Designing a nanobody against an anti-sigma factor antagonist

The target, an anti-sigma factor antagonist from a Rhodospirillaceae bacterium: MEMNLEEVGSISRFILNGKLDAKGAEQIELRFTAAVSGRTKVAIDLAAVDYISSIGIRILVVAGKTVARRGGKLVMFSASETVAKILMAAGVTDFLPLLEDWAAASQSFA

The starting nanobody, numbered sequentially along its chain: QVQLQESGGGLVQPGGSLRLSCAASGFDPGLFYMGWFRQAPGKEREFVAASLTLLDRTNYADSVKGRFTISTDNAKNTVYLQMNSLNSGDTAVYYCAAKSIFNNRVRDPAAYEYWGQGTQVTVSS

Nothing here was tested at the bench, so every structure and every effect on binding is a model's prediction.

1. What happens with F to Y at position 32 in the binder's CDR1 and N to Q at position 104 in CDR3? Prediction: affinity rises, and this mutant becomes the parent. N104 had no lasting contact, whereas Q104, one carbon longer, hydrogen bonds to the backbone of target A89. Position 32 stays off the target either way, so the added reach at 104 is the likelier explanation.

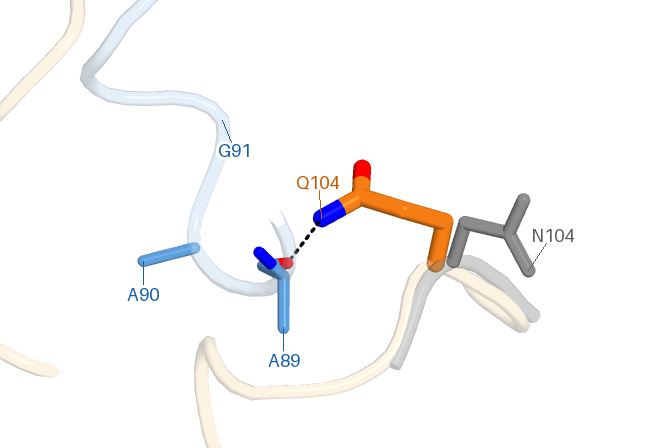
N to Q at position 104 near target A89, A90 and G91, with the old side chain gray, the new one orange and target residues blue. These views use one predicted model apiece and draw its polar contacts as dashes; the description keeps to bonds found in a majority of the models.

2. What about D to A at position 28, L to A at 31, D to I at 56 and F to G at 102? Prediction: binding weakens sharply, and the model finds no convincing way to dock the mutant. In the parent, D28 and D56 form salt bridges with target R58 and K65. L31 rests against target I55 and R58, and F102 against S54, I57, I86 and A90. Charge pairing and nonpolar bulk are lost together, so no single substitution can be blamed.

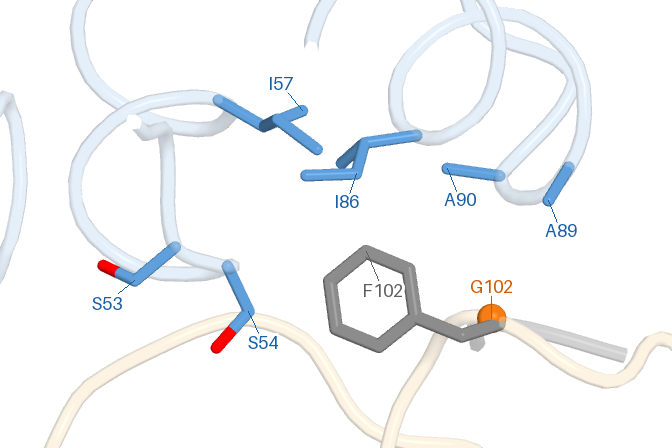
F to G at position 102, overlaid on the parent's pose, with target S54, I57, I86 and A90.

3. How does the binder take L to K at position 55, I to V at 101, F to E at 102 and Q to L at 104? Prediction: affinity falls steeply, with no reliable pose. L55 in CDR2 lay against target V61, and I101 against target A90. Putting charges at 55 and 102 plausibly suits their largely nonpolar surroundings poorly, while leucine at 104 has no side-chain group to bond with target A89.

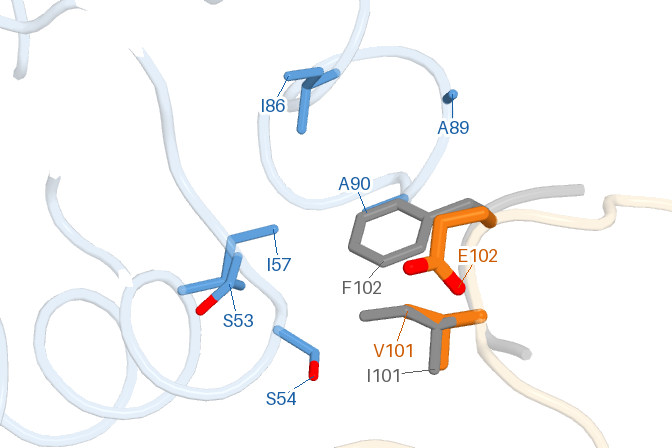
F to E at position 102 and I to V at 101, placed on the parent's pose near target S54, I57, I86 and A90.

4. What comes of L to A at position 31 with L to I at 55? Prediction: the pair is expected to hurt badly, leaving the binder's placement uncertain. Alanine offers much less surface to target I55 and R58. Isoleucine branches closer to the backbone than leucine and may fit differently against target V61. Both positions remain nonpolar, so size or shape seems to matter at one or both.

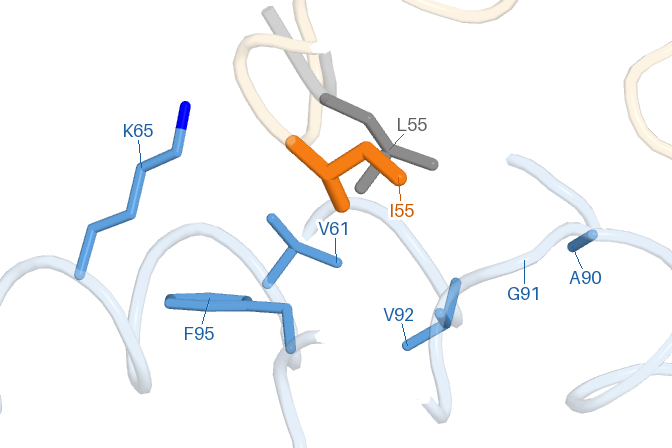
L to I at position 55, with target V61, G91, V92 and F95.

5. Do G to D at position 30 in CDR1 and K to L at 99 in CDR3 make a difference? Prediction: affinity is about unchanged, and the parent stays. D30 forms a salt bridge with target R58, which glycine could not. Binder L31 also gains contact with target S54, and binder T53 a backbone hydrogen bond to target K65. Position 99 has no steady contact before or after, and the contacts do not explain the lack of gain.

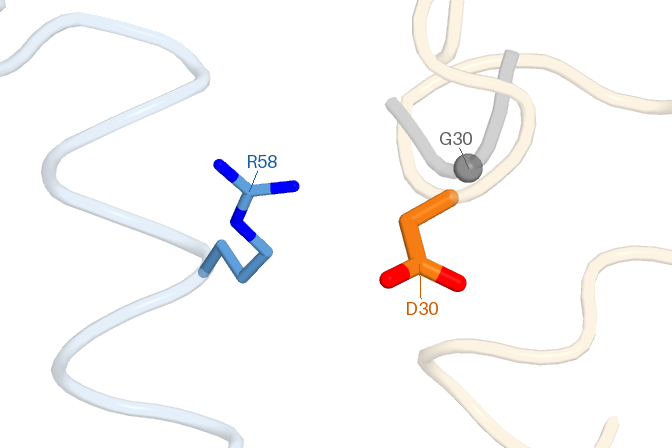
G to D at position 30 beside target R58.

6. What follows from L to Y at position 55, R to N at 57, F to T at 102 and N to F at 103? Prediction: binding is much weaker, and no dependable complex emerges. The parent's R57, in CDR2, pairs with target D94 and hydrogen bonds to the backbone of target G91. Asparagine lacks its charge and reach. Threonine also gives up the ring at 102, while bulkier groups arrive at 55 and at 103, which only grazed target A89. Any of these could contribute.

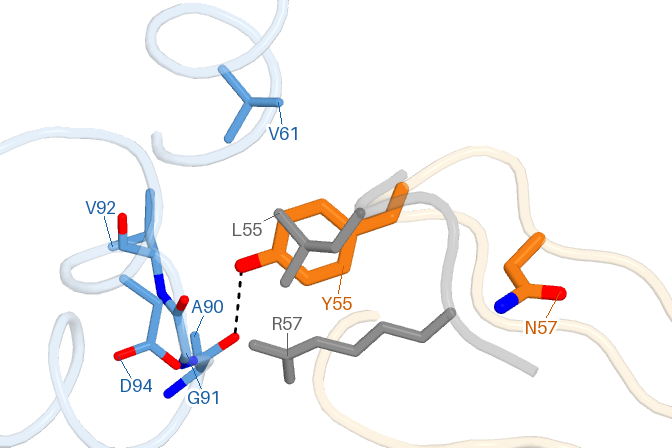
L to Y at position 55 and R to N at 57, with target V61, G91 and D94.

7. How about D to E at position 28, L to H at 31, L to I at 55 and R to S at 57? Prediction: affinity drops a long way, and the pose is unresolved. Glutamate keeps the charge that paired with target R58, but histidine brings polarity to the contact with target I55, and serine cannot form a salt bridge with target D94. Isoleucine at 55 is again accompanied by other changes, so its own effect is unknown.

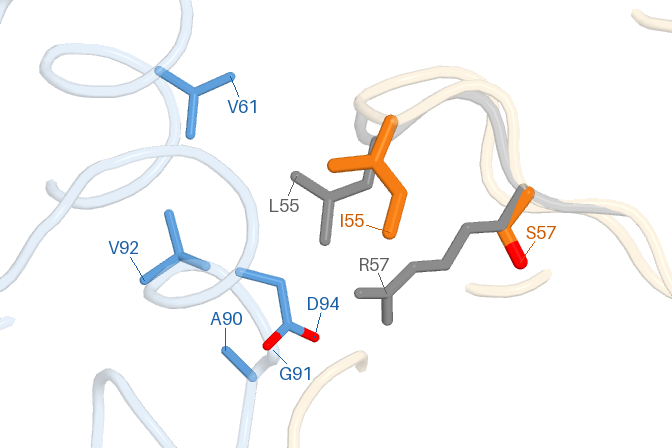
L to I at position 55 and R to S at 57, superimposed on the parent's pose with target V61, G91 and D94.

8. What is the effect of P to V at position 29, G to D at 30, T to S at 53 and V to I at 106? Prediction: binding strengthens greatly, making this mutant the parent. D30 joins D28 in pairing with target R58, and binder L31 and I101 both gain contact with target S54. Positions 29 and 106 stay off the target, while 53 still only brushes target K65. Since D30 brought no net gain in mutant 5, its company probably matters. Replacing the neighboring proline might let CDR1 settle differently, but no mutant isolates this.

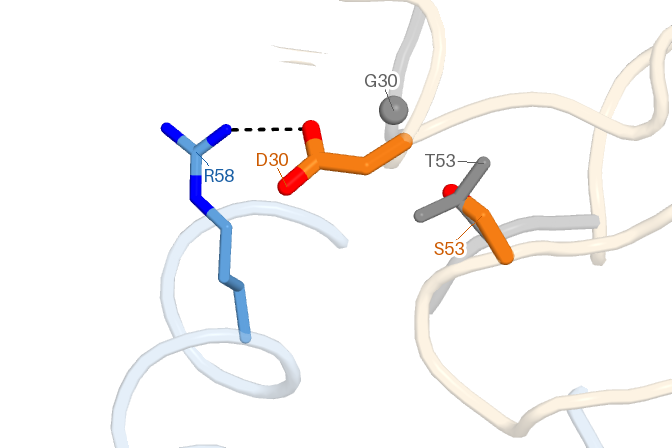
The substitutions G to D at position 30 and T to S at 53, with target R58.

9. What do D to N at position 28 and L to N at 52 do? Prediction: they are expected to hurt considerably. N28 is close to aspartate in shape but uncharged, and the salt bridge to target R58 disappears. Position 52 in CDR2 has no steady contact in either form, yet nearby L55 loses its hold on target V61. The cost could come from the missing charge, a disturbed CDR2, or both.

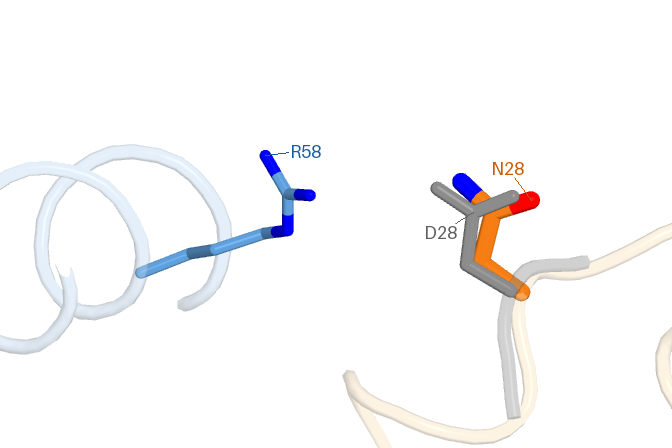
D to N at position 28 next to target R58.

10. Where do F to W at position 102 and Q to T at 104 lead? Prediction: affinity falls markedly. W102 meets the same target residues as phenylalanine did, namely S54, I57, I86 and A90. The shorter T104 loses the hydrogen bond to target A89, and binder L31 slips off target I55. A larger ring can keep the same neighbors without fitting as well, though its effect cannot be separated from the change at 104.

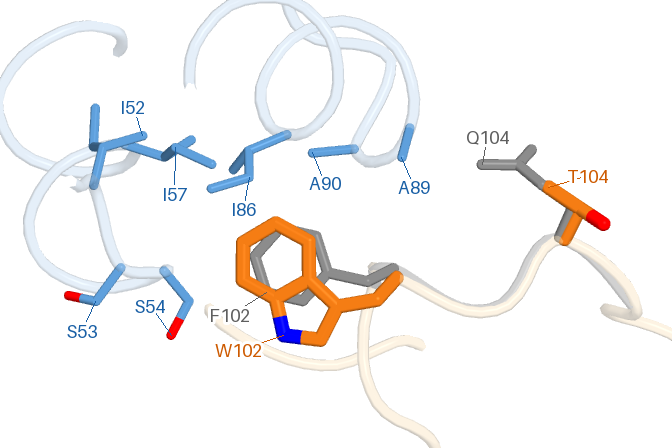
F to W at position 102 and Q to T at 104, with target S54, I57, I86, A89 and A90.

11. And D to S at position 30 with S to N at 100? Prediction: the mutant binds far more weakly. S30 makes only glancing contact with target R58, where aspartate had a salt bridge. Position 100 in CDR3 stays off the target, but its neighbor I101 loses contact with target S54. This fits a useful role for the acid at 30 in this parent, although a shift in CDR3 may share the blame.

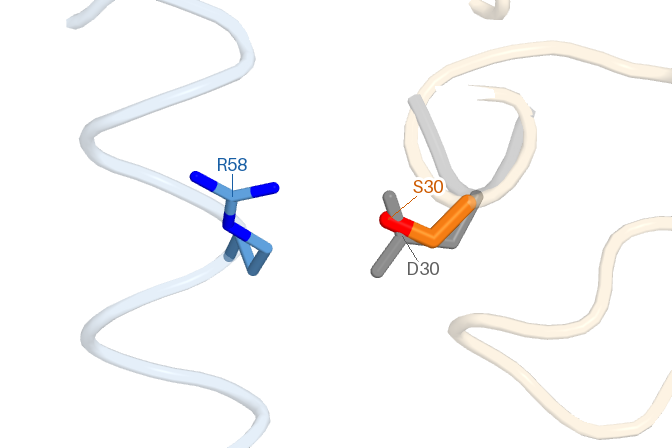
D to S at position 30 alongside target R58.

12. What results from D to N at position 30 and F to G at 102? Prediction: binding weakens severely, with no trustworthy pose. The amide at 30 has no negative charge to offer target R58, and glycine leaves no side chain to cover target I57, I86 and A90. Separate parts of the interface lose support at once, and either could account for the result.

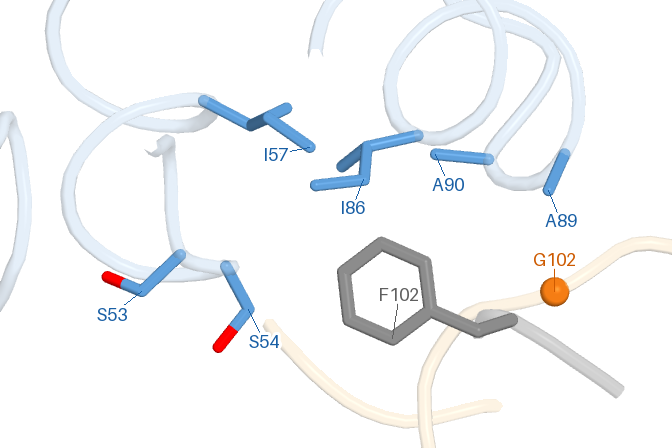
F to G at position 102, set onto the parent's pose among target S54, I57, I86 and A90.

13. How do F to E at position 102 and Q to T at 104 fare? Prediction: affinity falls. E102 merely skims target A89 and A90, T104 loses the bond to A89, and binder I101 leaves target S54. New hydrogen bonds form from binder R57 to the backbone of target A90, and between the backbones of binder N103 and target A89. These may cushion the lost packing, since the drop is smaller than in mutant 10, which also has T104.

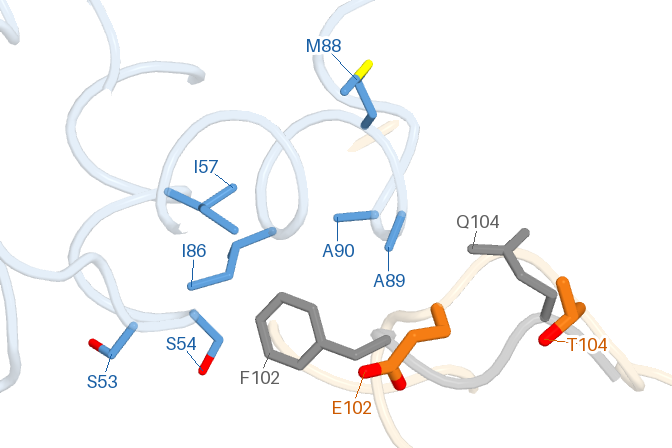
F to E at position 102 and Q to T at 104, near target I57, I86, A89 and A90.

14. What if the substitutions are D to K at position 30 and I to V at 101? Prediction: they are expected to hurt a great deal, and the model cannot place the binder with confidence. Lysine puts a positive charge where aspartate paired with the positive target R58, so repulsion is a reasonable suspect. Valine also trims the side chain that lay against target S54 and A90.

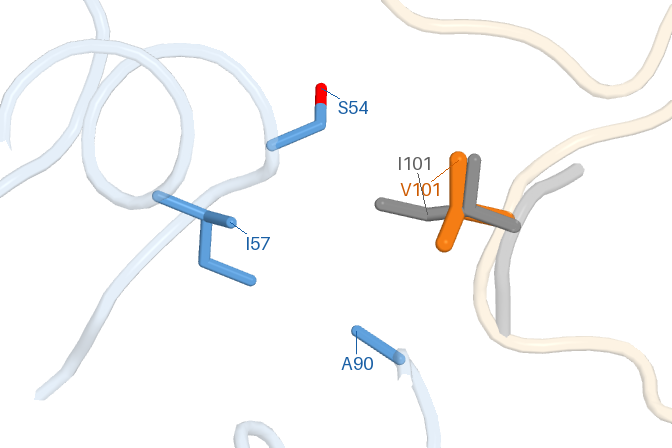
I to V at position 101, mapped onto the parent's pose with target S54, I57 and A90.

15. What happens with L to W at position 31, L to Y at 52, L to W at 54 and R to L at 57? Prediction: affinity plunges, and no clear pose remains. Binder L31 fitted against target S54, I55 and R58, and binder L54 against target R58 and V61, with a backbone hydrogen bond to K65. Tryptophans may crowd this helical surface. Leucine at 57 also forfeits the polar links to target G91 and D94, so bulk need not be the cause.

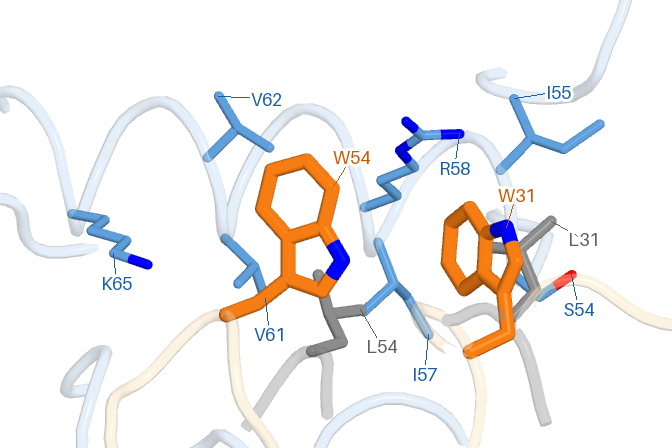
L to W at positions 31 and 54, with target S54, I55, R58, V61 and K65.

16. What about D to S at position 30, Y to F at 32, Q to R at 104 and I to V at 106? Prediction: binding weakens substantially. S30 again hardly touches target R58. R104 hydrogen bonds to the backbone of target M88 in place of A89, and the reversions at 32 and 106 make no steady contact. The lost salt bridge, shared with mutant 11, is a plausible contributor.

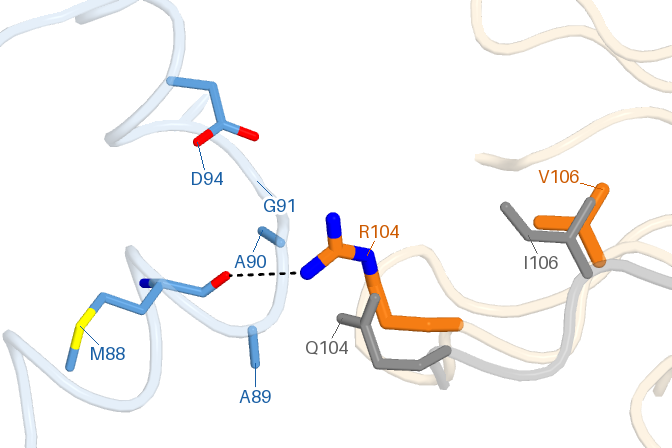
Q to R at position 104 and I to V at 106, with target M88, A89 and A90.

17. What do D to E at position 30 and Q to R at 104 bring? Prediction: affinity declines. E30 keeps the salt bridge to target R58, but binder L31 loses contact with target S54, and R104 only flanks target M88 and A89 without the hydrogen bond. The loss is milder than in mutant 16, consistent with charge at 30 helping, though those mutants differ elsewhere too.

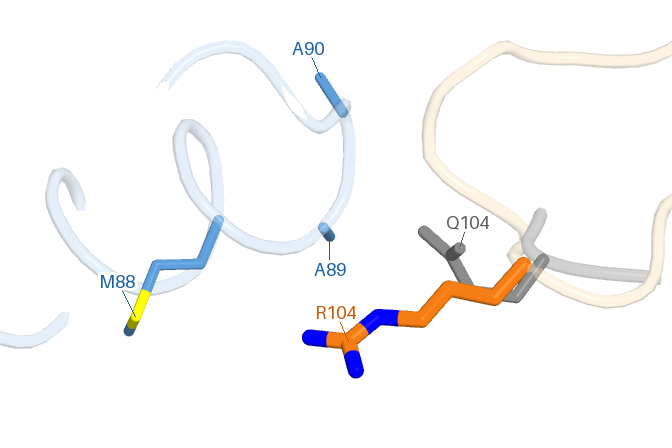
Q to R at position 104 beside target M88, A89 and A90.

18. How does the binder respond to Y to W at position 33 in CDR1 and I to M at 101 in CDR3? Prediction: binding strengthens, and both substitutions are kept. M101 lies against target S54 and A90, as isoleucine did, and position 33 has no steady target contact before or after. Flexible methionine might fit more comfortably, or tryptophan might support the loops, but the contacts do not settle it.

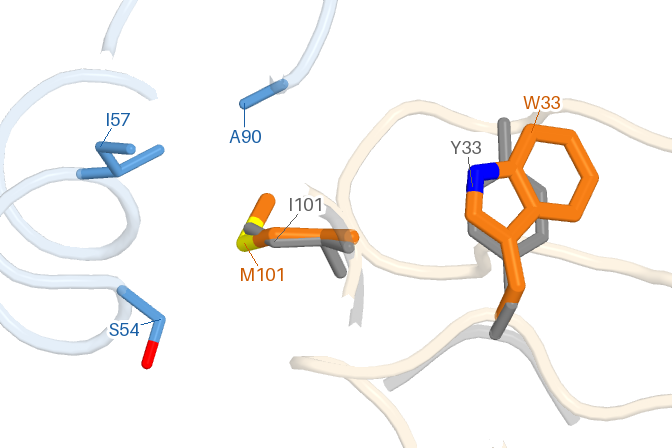
I to M at position 101 and Y to W at 33, with target S54, I57 and A90.

Mutant 18 is the best design overall, combining the substitutions from mutants 1, 8 and 18. Its interface is modelled with confidence, and its predicted binding is far stronger than that of the starting nanobody.

The final sequence: QVQLQESGGGLVQPGGSLRLSCAASGFDVDLYWMGWFRQAPGKEREFVAASLSLLDRTNYADSVKGRFTISTDNAKNTVYLQMNSLNSGDTAVYYCAAKSMFNQRIRDPAAYEYWGQGTQVTVSS

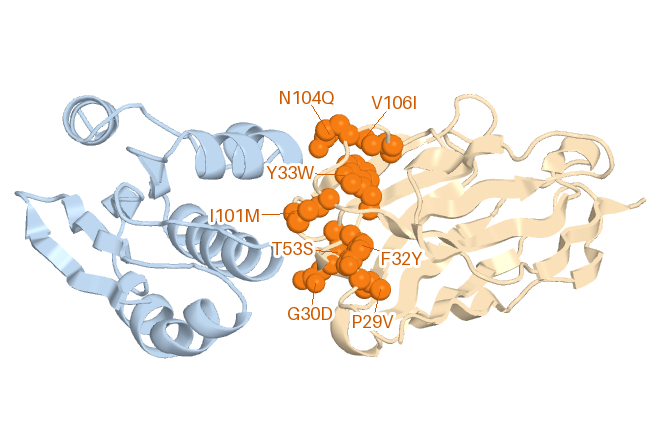
The final complex, with the target pale blue, the binder pale orange and side chains that differ from the start as orange spheres.

For this target, the predictions favor nonpolar contact with its helices, supported by matched charges. In CDR3, binder F102 covers target S54, I57, I86, A89 and A90, with methionine or isoleucine beside it at 101 and glutamine at 104 reaching the backbone of target A89. Binder leucines provide further packing: L31 on target S54, I55 and R58, L54 on R58 and V61, and L55 on V61, G91, V92 and F95. The favored charges are aspartates at binder positions 28 and 30 for target R58, aspartate at 56 for target K65, and arginine at 57 for target D94 and the backbone of G91.

The predictions argue against removing or reversing those charges, shrinking the packing side chains or making them polar, and assuming that a bigger ring will fit better. Every mutant that replaced binder L31, L55, R57, F102 or Q104 has weaker predicted binding. Because substitutions always came in groups, these preferences rest on recurring patterns, and the share of any one position remains uncertain.